Sequence changes in a minibinder against a Mytilus CS domain-containing protein

Target, the CS domain-containing protein from Mytilus: MAEKEEYTIPDAITEEISSKIVETYISIPGLEVKWKIPGIGTAELKNNCSVTPTFNTESLEVVAVVKKDNGVEHKYKYTVQKLPGEIIPSECSTKFKDDQITIVLKKANQSSWEVLLQRGLEQAK

Starting binder: NNSYEFARDLLAEIEPIYNRVGKENGALIILLDLRETRVKKLKRLLAEGSPEAREEMVAQKRLFQRNAEIFFREAEREAARQAAAAQ

Co-folded model of the target and the binder:
């Protein structure tokens, strides 16, 4: 039996920003960034953190790893196996700030997800 | 009240609730951060004062209101979780 990787499922909030854009905010305790000007532009991850997003037409996964000062790694995985509608993977992106990842989803169609988002996005079983 | 004043006043109602139940709840942390961001954006748009800025204020107020509904619902759920854990 292979040893399982241990991933924490993070808390997340999803908002439909417009007819074309949905944003999901993912809590990643310990994620650290650096800014050129505080709060302006795109922050960069500090070298003790990595974030690997994967966007597909109807699914997504975000893996985050945070290495603490004591060398312990905290691993997080946010997975949505079936989105409420199609996205355009090449137009999706991520943004960072301390303790948080924002994923920006570009919807392929302008149909609203608002009703489908009443309970948030379903994470993997 | 204008959209900024509405958002500012509602944020002041939310912070005590967050301080009581939400400090370790990642969803409540996110929801508070989003509200603070929107209050700052609404203040900037109000100062700008253009017709385009006023249209954006309406859109931001709607997002702010929906976010508030989610916050209160999640705060209720978190309080229930804490009560169940305490037994």
């Amino acid at each position: 039996m292979a040893e399982k990787e241990e991933y924490t499922i993070p808390d997340a909030i999803t908002e439909e920003i417009s007819s074309k854009i949905v944003e999901t905010y993912i809590s990643i305790p310990g994620l650290e960034v650096k800014w050129k000007i505080p709060g302006i532009g795109t922050a960069e991850l500090k070298n003790n953190c990595s974030v690997t997003p994967t966007f597909n037409t109807e699914s997504l996964e975000v893996v985050a790893v945070v290495k603490k000062d004591n060398g312990v790694e905290h691993k997080y995985k946010y997975t949505v196996q079936k989105l409420p509608g199609e996205i355009i993977p090449s137009e999706c992106s991520t943004k960072f700030k301390d303790d948080q990842i924002t994923i920006v989803l570009k919807k392929a169609n302008q149909s609203s997800w608002e009703v489908l988002l009443q309970r948030g996005l379903e994470q993997a079983k | 009240n204008n959209s900024y004043e509405f958002a500012r006043d509602l944020l002041a109602e939310i912070e005590p609730i967050y301080n009581r139940v939400g400090k370790e709840n990642g969803a409540l942390i996110i929801l508070l951060d989003l509200r603070e961001t929107r209050v700052k954006k609404l203040k900037r748009l109000l100062a700008e004062g253009s017709p385009e800025a006023r249209e954006e204020m309406v859109a931001q107020k709607r997002l702010f209101q929906r976010n508030a509904e989610i916050f209160f619902r999640e705060a209720e759920r978190e309080a229930a979780r804490q009560a169940a854990a305490a037994q």

Structures and outcomes alike were computed rather than measured, with each swap's effect inferred from how a prediction model judged the interface.

1. The first step combined G26R and D33N in binder helix 2 with L63I in helix 3, and was predicted to destabilize the complex severely. G26 had made a backbone hydrogen bond to target D11, D33 a salt bridge to target K97, and L63 a nonpolar contact with target I17. The variant could not be placed reliably. Arginine may have crowded the backbone approach, and asparagine lacked the charge for a salt bridge, but the effects were not separable.

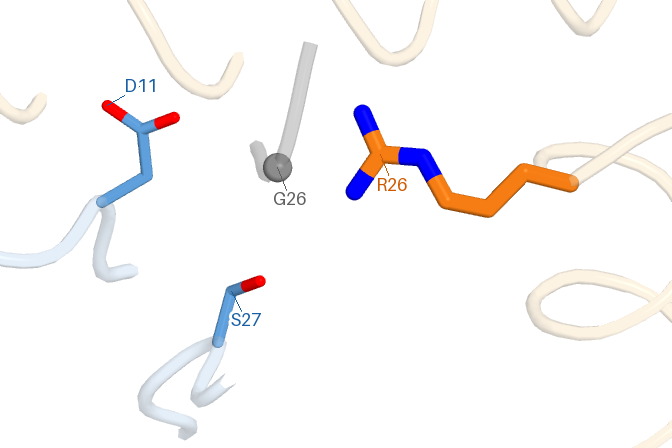
G26R, with the variant laid onto the earlier pose, showing the old side chain in gray, the new one in orange, and target D11 and S27 in blue. The close-ups each come from a single predicted structure, whose polar contacts are dashed; only those that persist from model to model count as bonds in the text.

2. L10R and N19E, both in binder helix 1, came out ahead in the prediction. Neither position had a lasting contact with the target before or after, so the contacts did not explain the gain. Both swaps were carried into the working design.

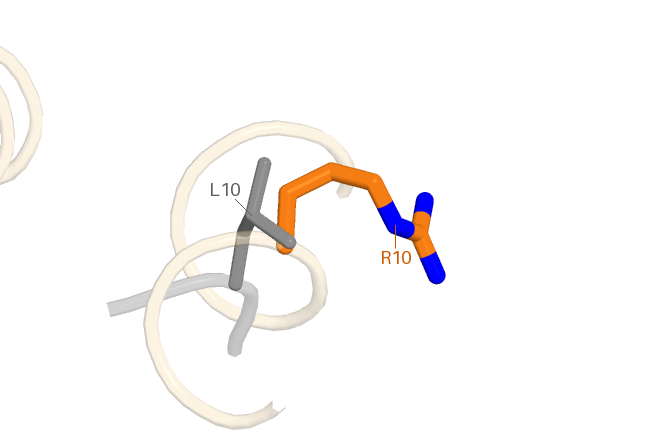
L10R in the binder, with no target residue near enough to draw.

3. With N67H and E74D in helix 3, the modelled interaction got much weaker. Binder N67 had only grazed target E15, E74 had no regular partner, and the variant had no dependable binding mode. A bulkier histidine ring may have fitted poorly beside E15, or aspartate, a poorer helix former than glutamate, may have unsettled the helix.

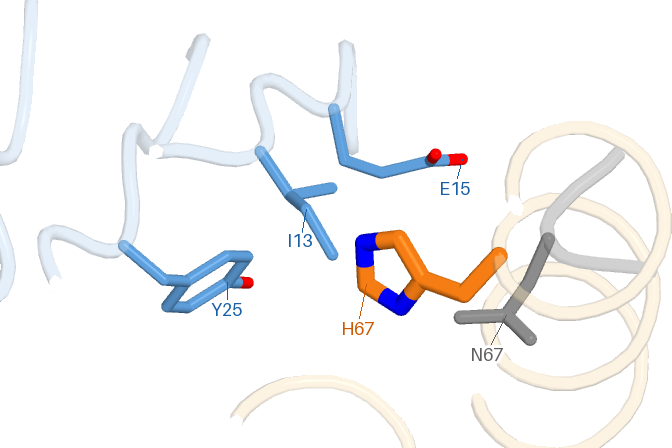
N67H with target I13, E15 and Y25.

4. Pairing R73V with E74D underperformed badly in silico. Binder R73 had by now only a glancing contact with target Q118, and E74 nothing persistent, yet the model could no longer settle on a pose. So little contact hardly explained the loss. Valine and aspartate both suit helices poorly, and placing them side by side may have weakened helix 3.

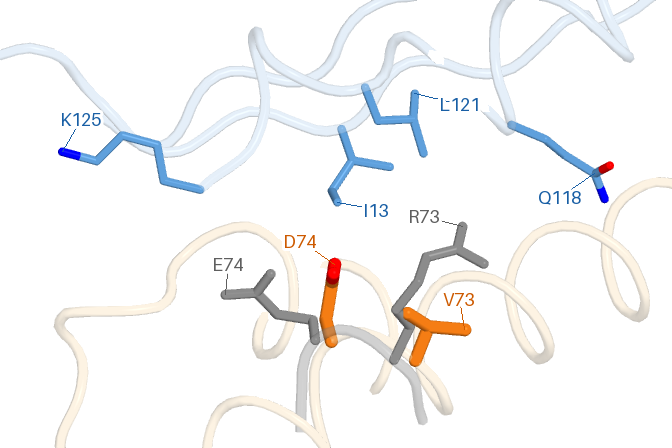
R73V and E74D laid onto the earlier pose, with target I13, Q118, L121 and K125.

5. The helix 2 swaps L31I and L34W made the design far less likely to bind, by the model. L31 had rested against target I13 and L34 against target Y25, and no trustworthy arrangement replaced this. Both new residues were hydrophobic, which suggested a problem of shape, from either the large indole or isoleucine's branch close to the backbone.

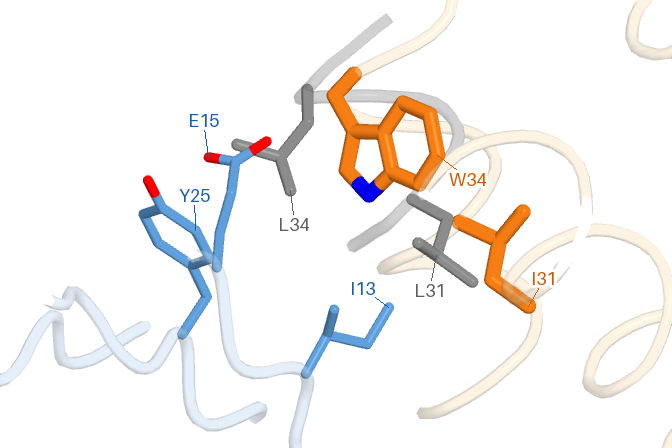
L34W and L31I with target I13, E15 and Y25.

6. A27I and I30L in helix 2, together with R81L in helix 3, came out far behind in the prediction. Binder I27 kept alanine's contact with target I13 and added D11. Binder L30 retained target I13, Y25 and S27, but gave up I26 while reaching A12 and Q100. Position 81 stayed out of the interface. The binder shifted, and its R66 came away from target E114, so the added contacts probably reflected a less favorable seating.

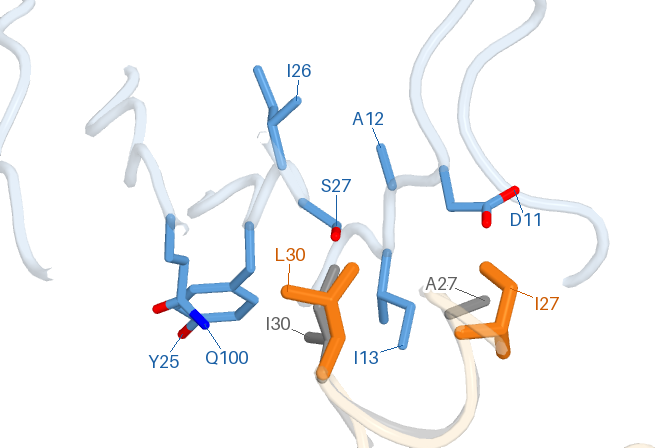
I30L and A27I with target D11, A12, I13, Y25, I26, S27 and Q100.

7. G26R and D33N returned without L63I, and the modelled interaction was again much weaker. The hydrogen bond from binder G26 to target D11 and the salt bridge from binder D33 to target K97 gave way to an uncertain placement. The two helix 2 swaps were therefore enough to do the damage in this background, although their individual shares remained unknown.

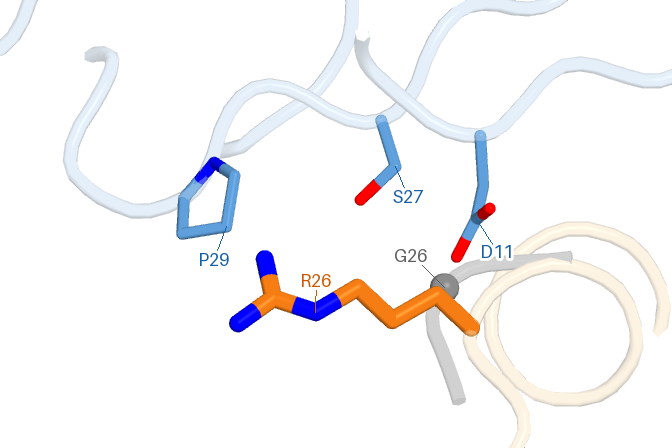
G26R with target D11, S27 and P29.

8. E24R, in the binder loop before helix 2, came out about level in the prediction. Neither glutamate nor arginine engaged the target consistently, which probably explained why a full charge reversal mattered so little. The swap was not kept.

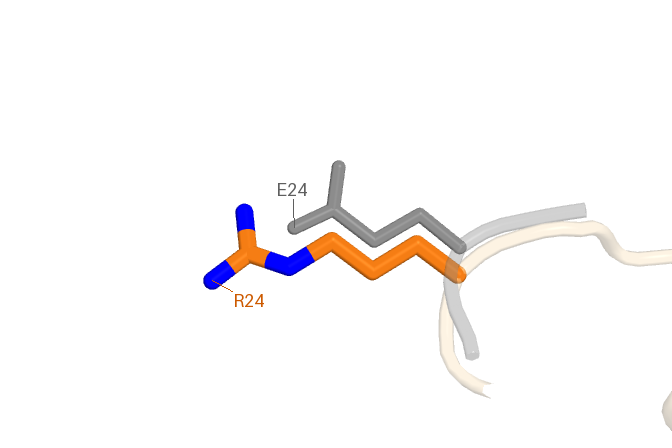
E24R in the binder, with no target residue within drawing range.

9. The single swap R35H outperformed the working design in silico and was adopted. Although it lay on helix 2 next to the interface residue L34, neither arginine nor histidine held a contact with the target. Any benefit was presumably indirect, perhaps through local charge, since the contacts offered no explanation.

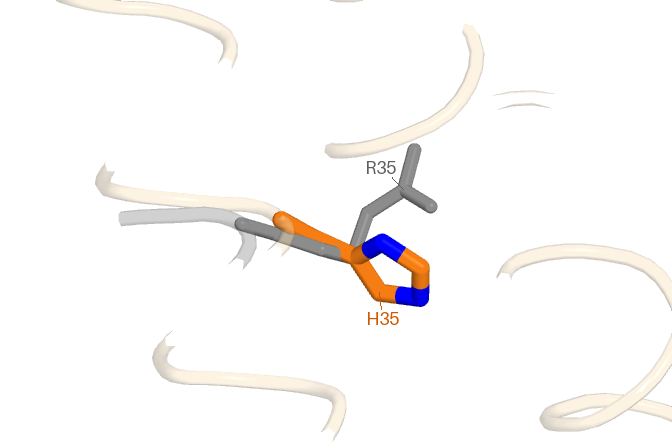
R35H in the binder, with no target residue close enough to show.

10. F64E in helix 3 was predicted to destabilize the complex strongly. The phenylalanine had no stable partner on the target, yet the variant could not be positioned with confidence. One plausible reading was that F64 helped pack the binder's own helices, where replacing an aromatic ring with a charged group would be costly.

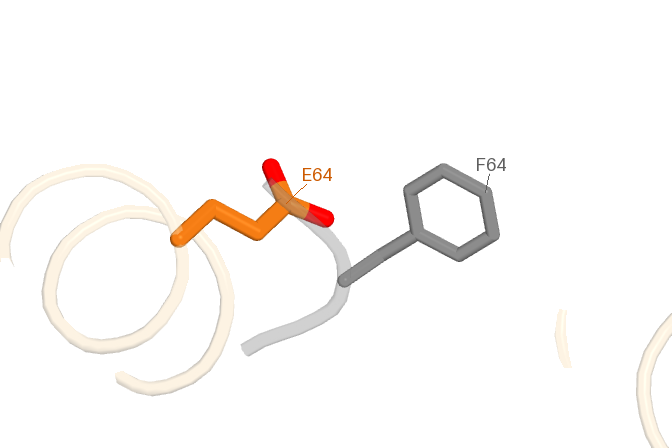
F64E laid onto the earlier pose, with no target residue near enough to appear.

11. With L31I and R38N in helix 2, the design fell far behind in the prediction. Binder I31 still lay against target I13, as leucine had. The shorter, neutral N38 could not replace arginine's salt bridge to target E15, and binder R66 also lost its contact with target E114. The missing charge pair was the more obvious suspect, but L31I had also been part of step 5 and could not be cleared.

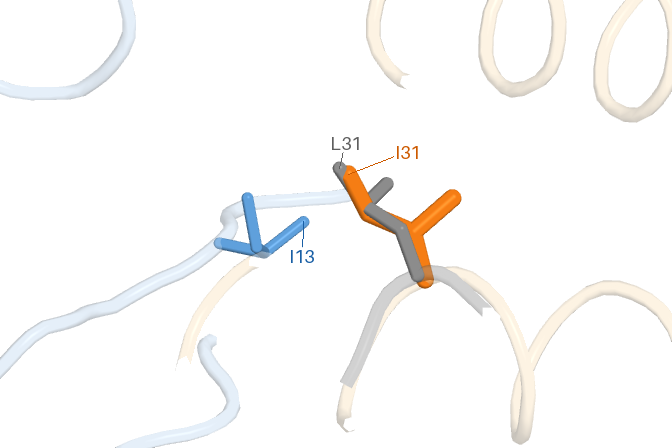
L31I with target I13.

12. A27N and I30E, both in helix 2, left the binder much less likely to bind, according to the model. A27 had sat against target D11 and I13, while I30 had spanned target I13, Y25, I26 and S27. No convincing pose survived. Burying a carboxylate against that largely nonpolar strand surface would probably be expensive, though the asparagine may have contributed too.

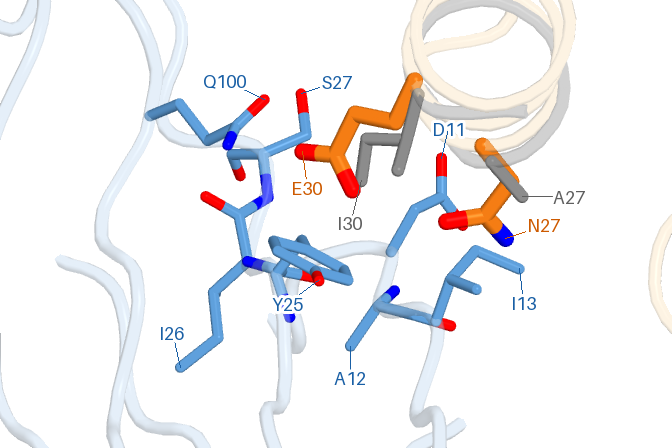
I30E and A27N laid onto the earlier pose, with target residues including D11, I13, Y25, I26 and S27.

13. N67A, made alone in helix 3, greatly weakened the modelled interaction. In the working design, N67 had both leaned on target E15 and hydrogen-bonded to it. Alanine had no side-chain donor to offer, and the binder's placement became uncertain. The amide therefore seemed important in this particular sequence background.

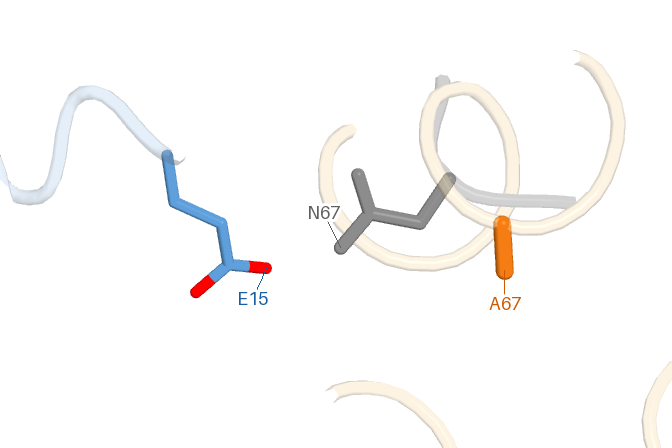
N67A laid onto the earlier pose, with target E15.

14. A27L in helix 2 and R73Y in helix 3 underperformed in silico. Binder L27 held on to target D11 and I13 and added A12, whereas Y73 lost arginine's faint contact with target Q118. Binder R66 left target E114 and hydrogen-bonded to the backbone of target T14. The new contacts apparently did not compensate for those lost on the target's helix, but neither swap was tested alone.

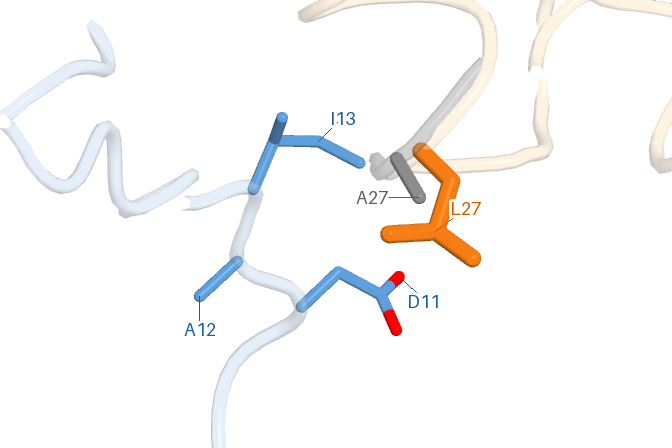
A27L with target D11, A12 and I13.

15. This step combined L31M and L34Y in helix 2 with L63K in helix 3, and was predicted to destabilize the complex markedly. L31 had covered target I13, L34 had met target E15 and Y25, and L63 had just brushed target E15 and E16. Lysine might have suited those glutamates, but no reliable pose emerged. As in step 5, an aromatic residue at binder position 34 may have been too large.

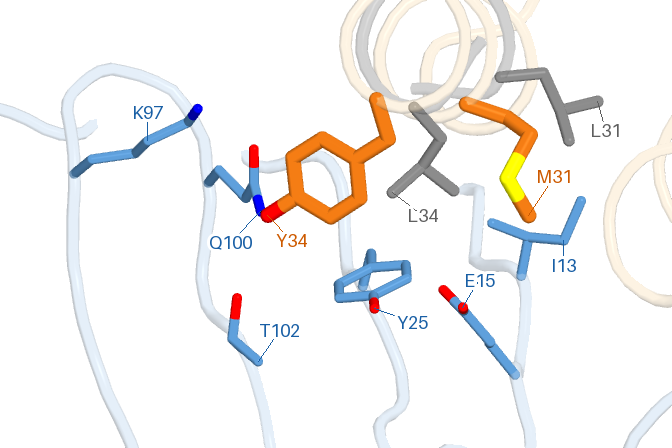
L34Y and L31M with target I13, E15, Y25, K97, Q100 and T102.

16. The prediction put G26T in helix 2 with L63H in helix 3 far behind the working design. Binder G26 had supplied the backbone hydrogen bond to target D11, while L63 had only skimmed target E15 and E16. The variant had no well-defined position. Threonine may have obstructed the close approach that glycine allowed, although an effect of the histidine could not be excluded.

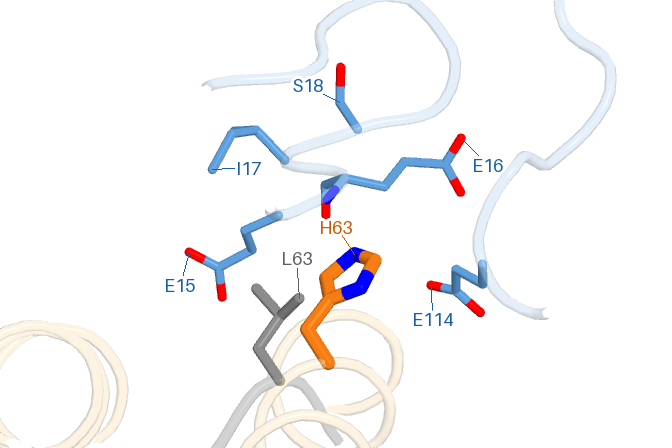
L63H with target E15, E16, I17, S18 and E114.

17. With A27K in helix 2 and Q65M and N67A in helix 3, the modelled interaction got stronger, and all three swaps entered the working design. Binder K27 kept the contacts with target D11 and I13, M65 stayed off the interface, and A67 only brushed target E15, without the hydrogen bond. Binder I30 regained target A12, and binder L63 regained target I17. Lysine's aliphatic stem and positive tip plausibly suited I13 and D11, though no salt bridge was seen. The other two swaps, singly or together, evidently offset the cost that N67A had carried in step 13.

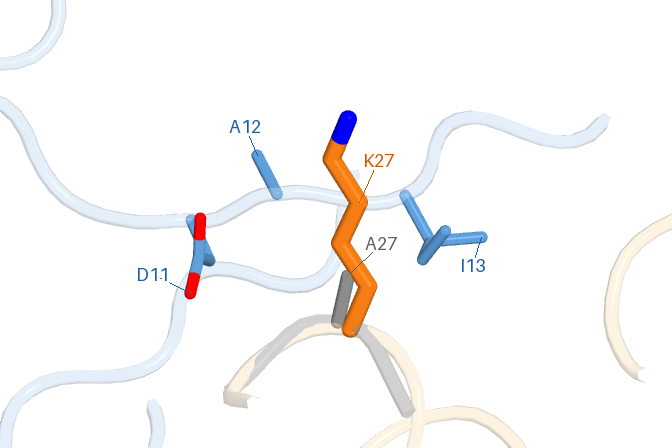
A27K with target D11, A12 and I13.

18. N25Y in the loop, with G26R and L34A in helix 2, underperformed by a wide margin in silico. Binder N25 had lightly touched target D11, G26 had hydrogen-bonded to it, and L34 had lain against target Y25. The model found no secure placement for the variant. Added bulk near D11 and lost hydrophobic cover over Y25 were both plausible causes.

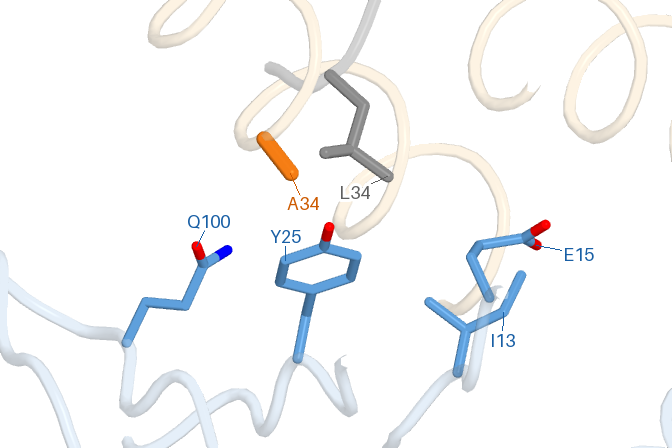
L34A with target I13, E15, Y25 and Q100.

19. K27S and I30Y in helix 2 made binding far less likely, by the model. K27 had contacted target D11 and I13, and I30 had nestled among target A12, I13, Y25, I26 and S27. The variant's orientation was left unresolved. Tyrosine may have overfilled the isoleucine's site, while serine lacked both the reach and the charge of lysine.

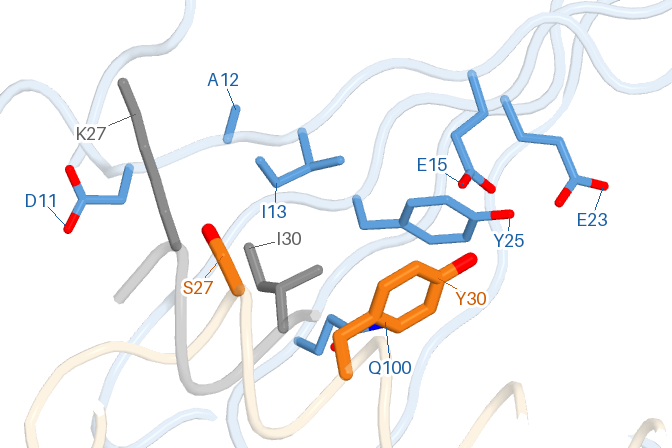
I30Y and K27S laid onto the earlier pose, with target residues including D11, A12, I13 and Y25.

The best design overall came from step 17. It carried L10R, N19E, A27K, R35H, Q65M and N67A, came out far ahead of the starting binder in the prediction, and had a confidently modelled interface.

Final binder: NNSYEFARDRLAEIEPIYERVGKENGKLIILLDLHETRVKKLKRLLAEGSPEAREEMVAQKRLFMRAAEIFFREAEREAARQAAAAQ

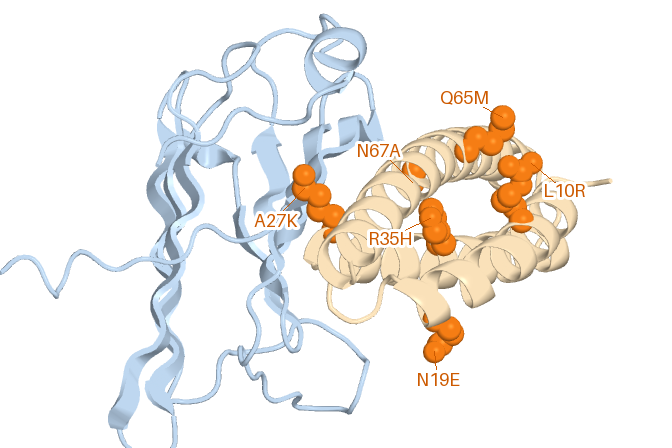
The whole final complex, with the target in pale blue, the binder in pale orange, and side chains that differ from the start as orange spheres.

For this target, the predictions favored a binder whose helix 2 lay closely against the strands bearing target I13 and Y25. Medium-sized aliphatic side chains formed the center of the interface: binder I30 spanned target A12, I13, Y25, I26 and S27, binder L31 met I13, and binder L34 met Y25. At the edge, glycine at binder position 26 made the backbone hydrogen bond to target D11, with alanine or lysine accepted at 27. Complementary charges surrounded this patch, pairing binder D33 with target K97, binder R38 with target E15 and, in the final design, binder R62 with target E114. Binder L63 added a hydrophobic contact with target I17.

The predictions favored keeping that center intact and exploring around it. They disfavored variants with a side chain at binder position 26, a charged or reshaped residue at 30, a replacement for leucine at 31, an aromatic or very small residue at 34, or a neutralized 33 or 38, though all of these came with other swaps. Single swaps argued more directly for avoiding glutamate in place of binder F64, and for giving up the N67 hydrogen bond only alongside compensating changes.